Designing a minibinder for N5-carboxyaminoimidazole ribonucleotide mutase

This site on bacterial N5-carboxyaminoimidazole ribonucleotide mutase mixes oily side chains with histidines, charged groups and exposed loop backbone. A binder must cover the oily patches while offering new partners to the polar groups it takes away from water. All structures and outcomes here are computed, and none has been confirmed by experiment.

Target sequence: MSDTSAPRVGIIMGSLSDWETMQNASATLEALGVACETKVVSAHRTPDLLFDYAAKAESRGLEVIIAGAGGAAHLPGMCAAKTLLPVLGVPVESKVLRGVDSLLSIVQMPAGVPVATFAIGKAGAINAALFAAQILARRDPAVRAALARHRDDQTRSVLDRPDPRGTSS

Starting binder, 87 residues with three helices: HFDLLFLFSGDYNSEGIYELADFLFQEIVENIPPDEYDEVLEEVEEKIEEYKESAEFGFMPEWNQFMVDMLENMYDRLEAMIEEERQ

Computed backbone of the complex, before any changes:
């Protein structure tokens, strides 16, 4: 019922295998009440689709794009080259190189075309979504309140387990 | 073994990142379990082709060429490790 409004954040990924990681971004935004869309767009196999997506994103009402990719992870950078919207890059863990190649392929963008780059894997997907919400919150009090509640829930969770060892006193 | 942590404490330029990447990738290869050698060799071949296509596409060509060169070295090292295991 909620979230029948137009999406504000686009979540794109290079292949369906990235969804296990990238669904964490979607879930985080949904929990904050931020409308988002998800799409598989291969930089390598469907570059025209990627360029069209990026070029039209702002006019479609998107405010932020979260892009996840593994290996030769050029999806975030190629997206960022075609839009003025903020692009948040999530390096997806890869076989053999464990996402280090993903990270370096994203973060080592040449000067002039930035991608804000997050941690490898699930944590990066969550933090990219939180960062997207922070961008929106600058002009959206409802998103700001949702973030504040999210932060309070984290604090309460830590206070409920003050001793990580679980030692009885 | 903690000397790598101190390398990140100063100004580290892009050339240093390439050297760090090469070191990390060589360490990955040297720690592959022998029963995974054939699977990893196949995956490295696939990655070589992926980065070659990316380099020809023209996006970040220096990084992609570095990755091709490094992955080809990993391939050669794995072949040597497979031969050593057979002896």
């Amino acid at each position: 019922m909620s979230d029948t409004s137009a999406p504000r954040v686009g979540i794109i990924m290079g292949s369906l295998s990235d969804w296990e990681t990238m669904q964490n971004a979607s879930a985080t935004l949904e929990a904050l009440g931020v409308a988002c869309e998800t799409k598989v767009v291969s930089a390598h196999r469907t570059p025209d689709l990627l360029f069209d997506y990026a070029a039209k994103a702002e006019s479609r009402g998107l405010e932020v794009i979260i892009a996840g990719a593994g290996g030769a992870a050029h999806l975030p950078g190629m997206c960022a080259a075609k839009t003025l919207l903020p692009v948040l890059g999530v390096p997806v863990e890869s076989k053999v190189l464990r996402g280090v190649d993903s990270l370096l392929s994203i973060v080592q963008m040449p000067a002039g075309v930035p991608v804000a780059t997050f941690a490898i894997g699930k944590a990066g997907a969550i933090n990219a979504a939180l960062f997207a919400a922070q961008i929106l919150a600058r002009r959206d009090p409802a998103v700001r309140a949702a973030l504040a509640r999210h932060r309070d829930d984290q604090t309460r969770s830590v206070l409920d387990r003050p001793d990580p060892r679980g030692t009885s006193s | 073994h903690f000397d790598l942590l101190f390398l990140f404490s100063g100004d580290y330029n892009s050339e240093g990142i390439y050297e760090l990447a090469d070191f990390l990738f060589q360490e990955i290869v040297e720690n592959i379990p022998p029963d995974e050698y054939d699977e990893v060799l196949e995956e490295v071949e696939e990655k070589i082709e992926e980065y070659k296509e990316s380099a020809e596409f023209g996006f970040m060509p220096e990084w992609n060429q570095f990755m091709v060169d490094m992955l080809e070295n990993m391939y050669d090292r794995l072949e040597a490790m497979i031969e050593e295991e057979r002896q």

Every substitution is in the binder. Each mutant is made from the best design so far, the incumbent, and compared with it.

What does K to T at position 47 do? This second-helix lysine lies against target L97 and forms a salt bridge with target D101. The substitution is predicted to be harmless but brings no gain, so the starting design stays. Threonine only grazes target V96, which suggests that the salt bridge is dispensable in this setting.

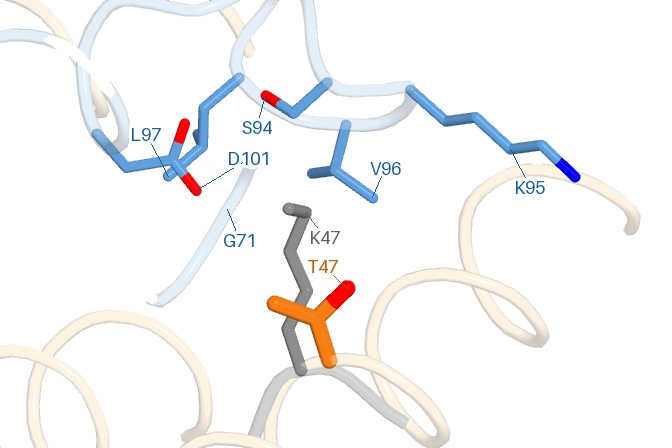
K to T at position 47 near target K95, V96, L97 and D101, with the old side chain gray, the new one orange and the target's residues blue. Throughout, dashed lines are the polar contacts of just the one model drawn; some don't hold up in repeat predictions, and the text doesn't count them.

What about N to D at position 64, in the third helix? The asparagine touches target H74 and hydrogen bonds to it. The mutant scores far above the incumbent and replaces it. Aspartate keeps the same contacts, while binder S54 gains a hydrogen bond to H74 and binder F57 meets target H44. A carboxylate is probably a better partner for the histidine than a neutral amide, especially if the ring is protonated.

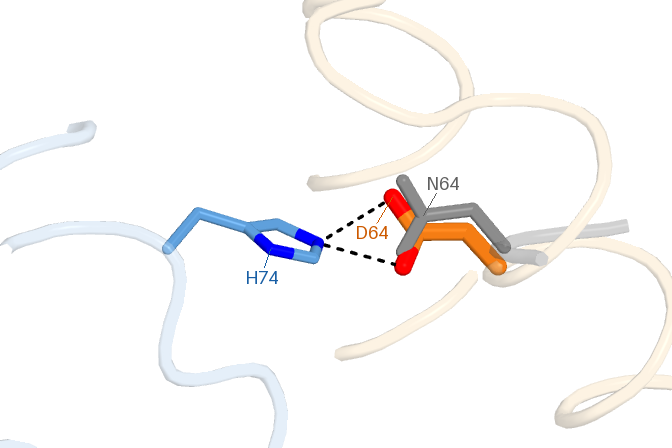
N to D at position 64 beside target H74.

How does the binder take F to L at position 25, Y to H at 51, S to A at 54 and W to Y at 63? Its F25 covers target L97 and V100, and its Y51 hydrogen bonds to target D101 and the backbone of G71 and A72. Its S54 bonds to target H44 and H74, while its W63 lies against target L104, S105 and Q108 and bonds to S105.

The combination is predicted to be harmful and is dropped. Leucine has no lasting contact, histidine keeps only A72, and alanine cannot make the serine's bonds. Tyrosine adds hydrogen bonds to the backbone of target D101 and S105, but the losses seem to outweigh them.

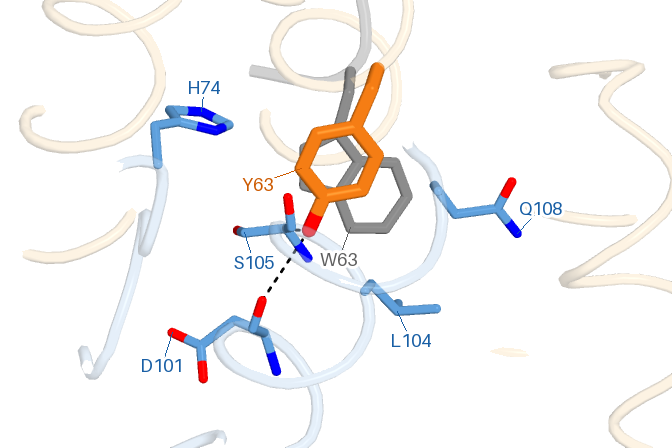
W to Y at position 63 with target H74, D101, L104, S105 and Q108.

What follows from W to E at position 63, where the indole rests on the target helix carrying L104, S105 and Q108? This mutant scores far below the incumbent. Glutamate finds no steady partner, and binder S54 loses its bond to target H74. The likely cost is the missing ring, perhaps compounded by a negative charge near target D101.

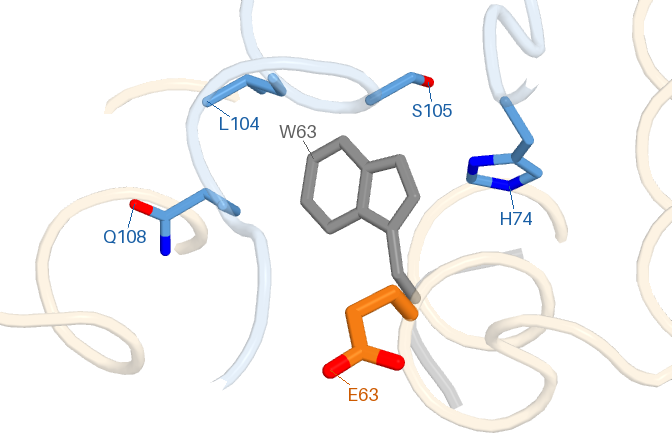
W to E at position 63 with target H74, L104, S105 and Q108.

Next, what of F to L at position 25, Y to H at 51, F to M at 57 and W to Y at 63? Binder F57 touches target H44, P47 and M78, and the other three have the contacts already described. The set is predicted to be harmful and is not kept. Methionine lets go of P47, leucine again misses the target, and histidine and tyrosine behave as before. Both mutants with L25 also lose the contact between binder I28 and target L97, so thinner packing there may contribute.

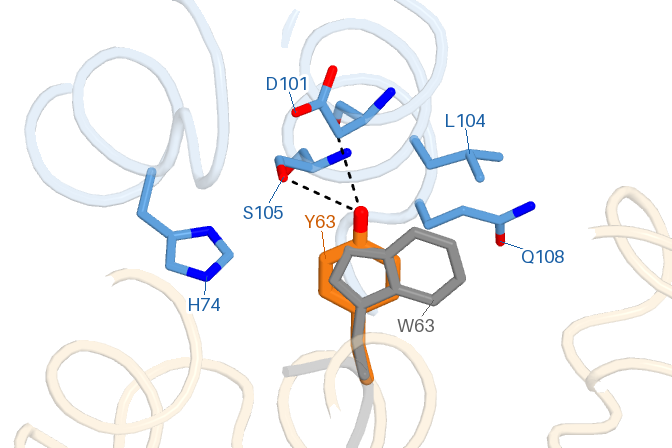
W to Y at position 63, one of this mutant's substitutions, near target H74, D101, L104 and S105.

What happens with S to Y at position 54, whose small hydroxyl bridges target H44 and H74? The mutant scores below the incumbent. Tyrosine lies against target H44, A72 and H74 and bonds to the H44 backbone, but the serine's bond to H74 is gone. Binder E50 and Y51 also lose contacts with the target's G71–A72 loop, so the ring may be crowding its neighbors.

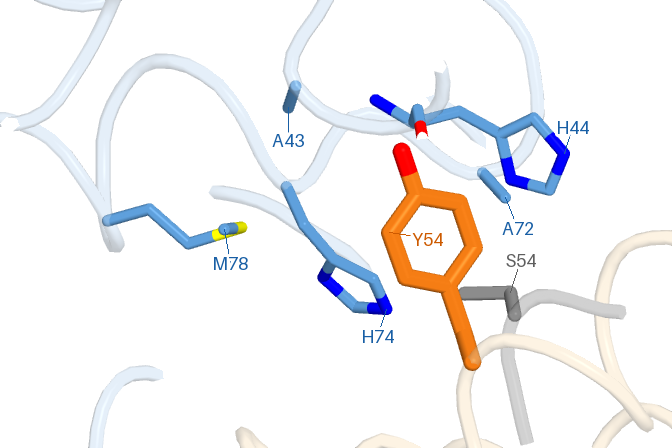
S to Y at position 54 among target H44, A72, H74 and M78.

And M to W at position 74 of the binder, which touches target L97? The prediction is essentially unchanged, so methionine stays. Tryptophan reaches both V96 and L97 on the target, but binder F25 and K47 lose touch with L97. The larger group appears to redistribute packing with no net benefit.

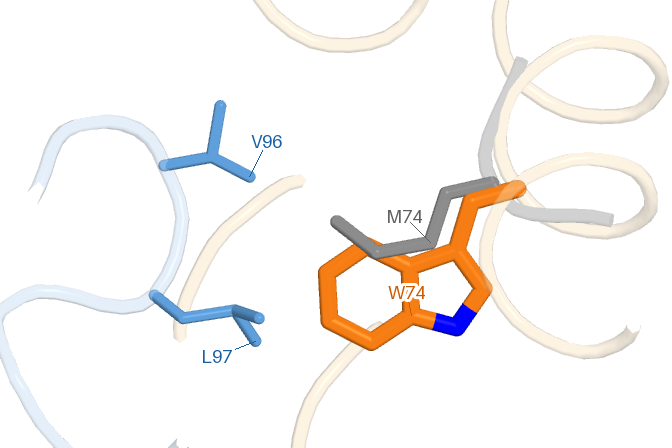
M to W at binder position 74 beside target V96 and L97.

How do Y to H at position 51, S to Y at 54, F to M at 57 and W to Y at 63 fare together? The first three old residues face the target's surface around H44, A72 and M78, and the tryptophan faces target L104 and S105. This mutant scores above the incumbent and takes over, with all four carried forward.

Binder Y54 lies against target H44, A72 and H74, and binder Y63 bonds to the S105 side chain and the backbone of D101 and S105. Binder H51 keeps only A72 and M57 makes light contact, while binder E53 gains a hydrogen bond to target H44. The less bulky residues at 51 and 57 may make room for the tyrosine that was harmful alone, though no single substitution can take the credit.

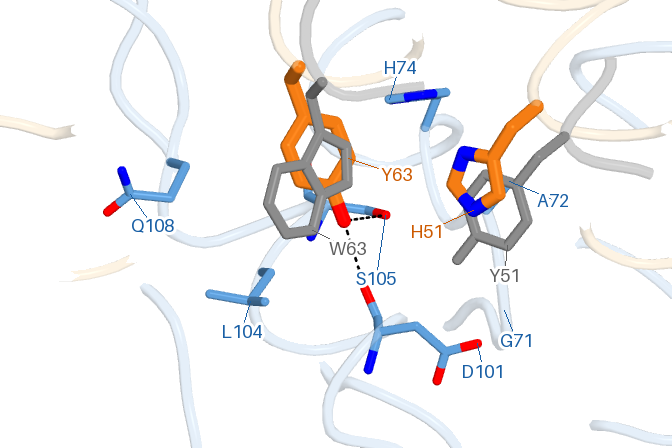
W to Y at position 63 and Y to H at 51, with target G71, A72, H74, D101, L104 and S105.

What comes of K to R at position 47? The lysine now bonds to the backbone of target K95, besides touching L97 and pairing with D101. The substitution is predicted to be harmful, so lysine remains. Arginine keeps the charge but touches only target G71. Threonine gave up the salt bridge harmlessly in the starting design, so the trouble may be arginine's bulk or the changed surroundings.

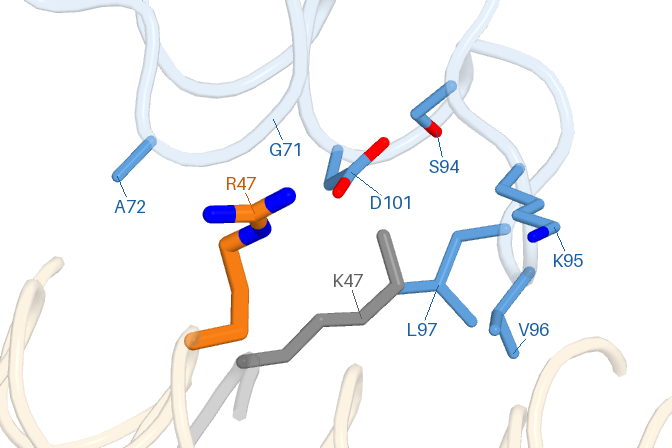
K to R at position 47 near target G71, K95, L97 and D101.

What is the effect of F to V at position 25, D to Y at 38, D to N at 69 and M to E at 81? Of these, only the phenylalanine has steady contacts, with target L97, V100 and L104. The mutant scores below the incumbent. None of the new residues holds the target, and binder L24 loses target V100. Uncovering this oily patch is the likeliest cause, although the other substitutions could matter.

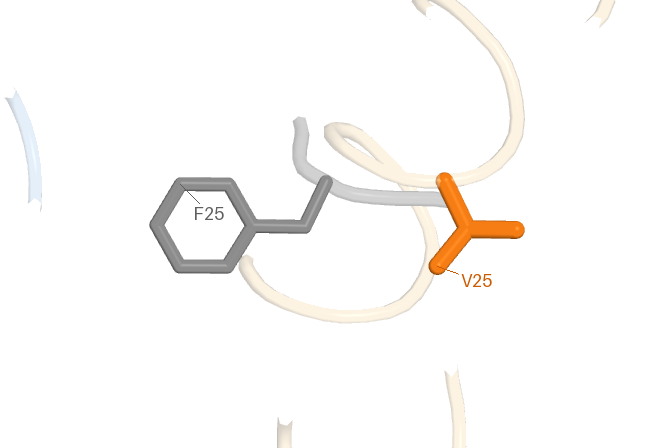
F to V at position 25, with no target residue close enough to be drawn.

How about I to G at position 17, a first-helix residue that just brushes target L104 and Q108? It is predicted to be harmless, with no gain, and is not adopted. Glycine makes no steady contact. Binder S9 and Y12 pick up target Q108, which may offset the packing lost by binder L24 and F25.

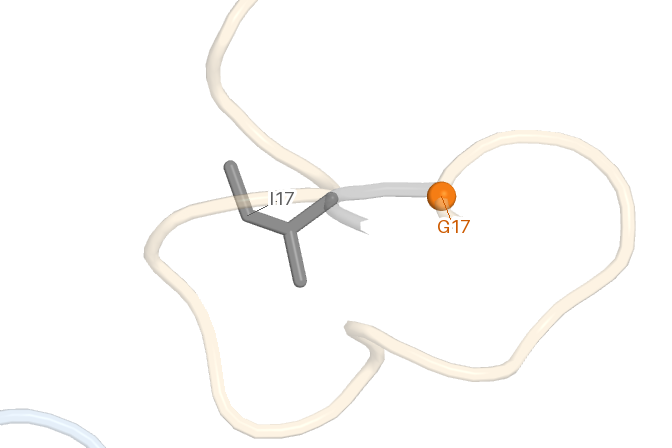
I to G at position 17, with no target residue within drawing range.

Where do Y to R at position 18, K to E at 47, E to G at 50 and Y to A at 63 lead? Binder Y18 skims target Q108, K47 pairs with target D101, E50 touches target A72, and Y63 bonds to target D101 and S105. The mutant scores far below the incumbent. It cannot be placed on the target with confidence, so its contacts are unknown. Removing the ring at 63, putting an acid near D101 and loosening a helix with glycine are all plausible causes.

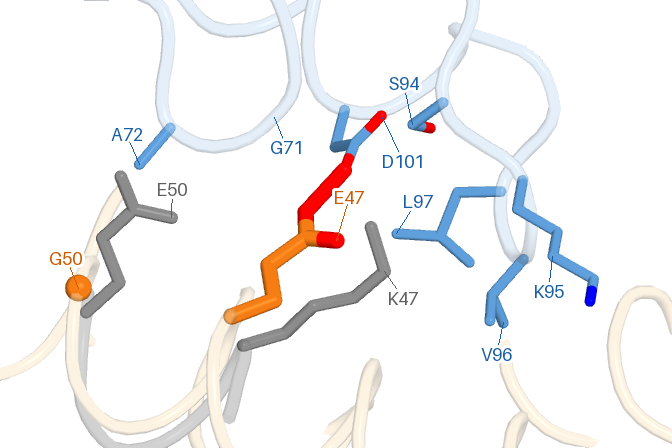
K to E at position 47 and E to G at 50, with target A72, K95, L97 and D101.

What do F to L at position 2, L to Q at 7 and D to E at 38 do? The first two sit in the binder's opening loop and the third in its second helix, all without steady target contact. Together they are predicted to be helpful, and the mutant becomes the incumbent. The new residues also stay off the target, and binder F25 loses target L104, so the contacts do not explain the gain.

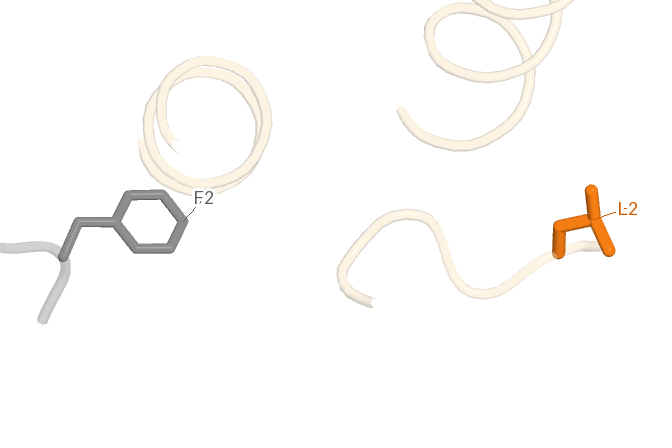
F to L at position 2, with no target residue near enough to show.

What about L to M at position 24, V to Y at 44, Y to H at 54 and F to Q at 59? Binder L24 touches target V100, V44 grazes target V96, and Y54 lies among target H44, A72, H74 and M78. Binder F59, in a loop, covers target H74, G77, M78 and M109. The set is predicted to be very harmful and is discarded. No reliable bound arrangement emerges. Putting a polar amide on the largely nonpolar patch under F59 is one suspect, but its effect is not isolated.

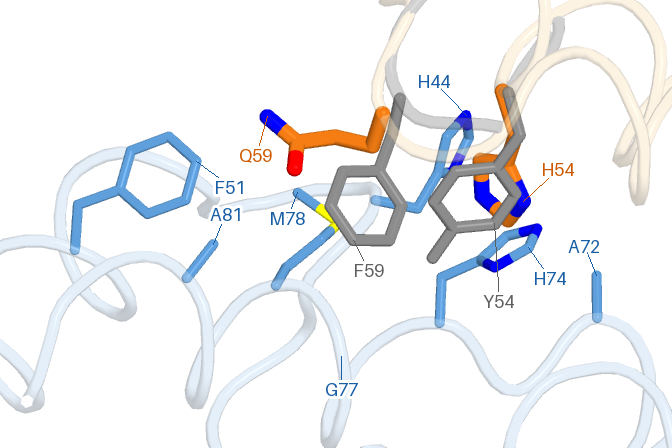
Y to H at position 54 and F to Q at 59, with target H44, A72, H74, G77 and M78.

How does a mutant with L to V at position 5, Y to Q at 18 and I to H at 32 compare? Only the tyrosine engages the target, resting against Q108 and now hydrogen bonding to it. The mutant scores below the incumbent. None of the replacements makes lasting contact, and binder F25 loses target L97 and V100, suggesting that the first helix sits less snugly.

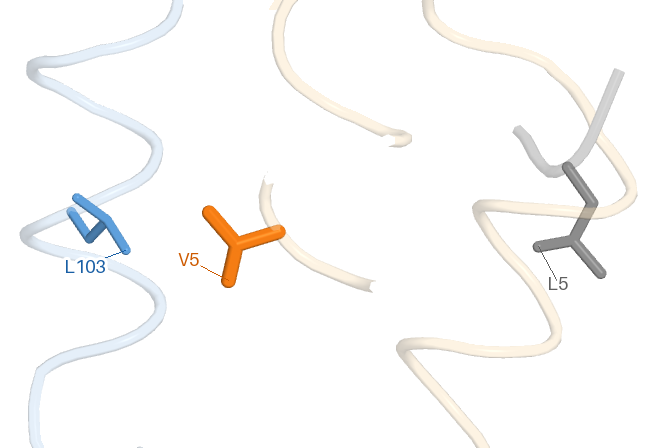
L to V at position 5, shown with target L103.

What does Y to R at position 54 bring? The tyrosine bonds to the backbone of target H44 and lies against H44, A72, H74 and M78. The substitution is predicted to be very harmful and is not kept. Arginine still touches both histidines and bonds to the A72 backbone, but no longer reaches M78. A positive charge may sit poorly between histidines that accept neutral serine or, with suitable neighbors, tyrosine.

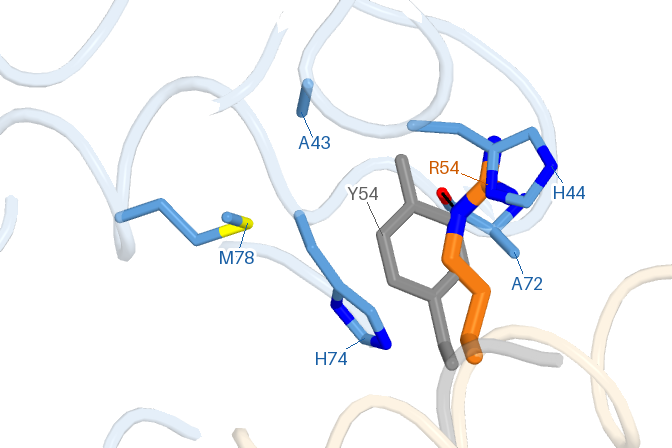
Y to R at position 54 among target H44, A72, H74 and M78.

The best design is the incumbent that last gained L2, Q7 and E38, and it also carries H51, Y54, M57, Y63 and D64. It scores far above the start, and its interface is predicted with confidence.

Final sequence: HLDLLFQFSGDYNSEGIYELADFLFQEIVENIPPDEYEEVLEEVEEKIEEHKEYAEMGFMPEYDQFMVDMLENMYDRLEAMIEEERQ

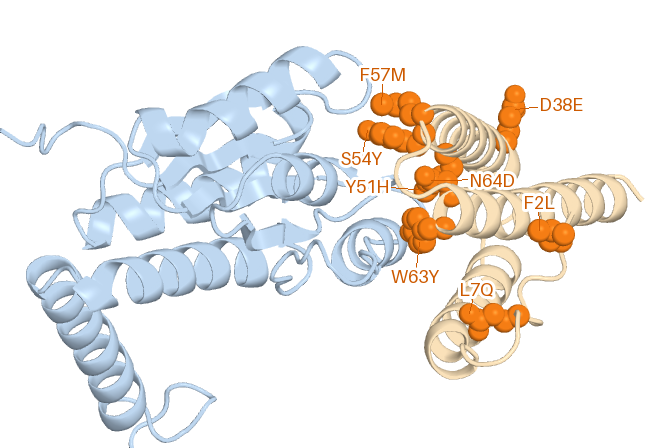
The final complex, with the target pale blue, the binder pale orange and the side chains that differ from the start as orange spheres.

For this target, the predictions most clearly favor aspartate at binder position 64, facing target H74, and an aromatic ring with a hydrogen bond donor at 63, against target L104 and S105. At 54 they favor a neutral hydroxyl-bearing residue near the target's histidines, with tyrosine succeeding only alongside H51, M57 and Y63. Less directly, they support keeping binder F25 over target L97 and V100, binder F59 over target M78 and M109, and binder Y18 beside target Q108. They disfavor glutamate at 63, arginine at 47 or 54 and, more tentatively, smaller side chains at 25, while extra bulk at binder position 74 offers no expected gain.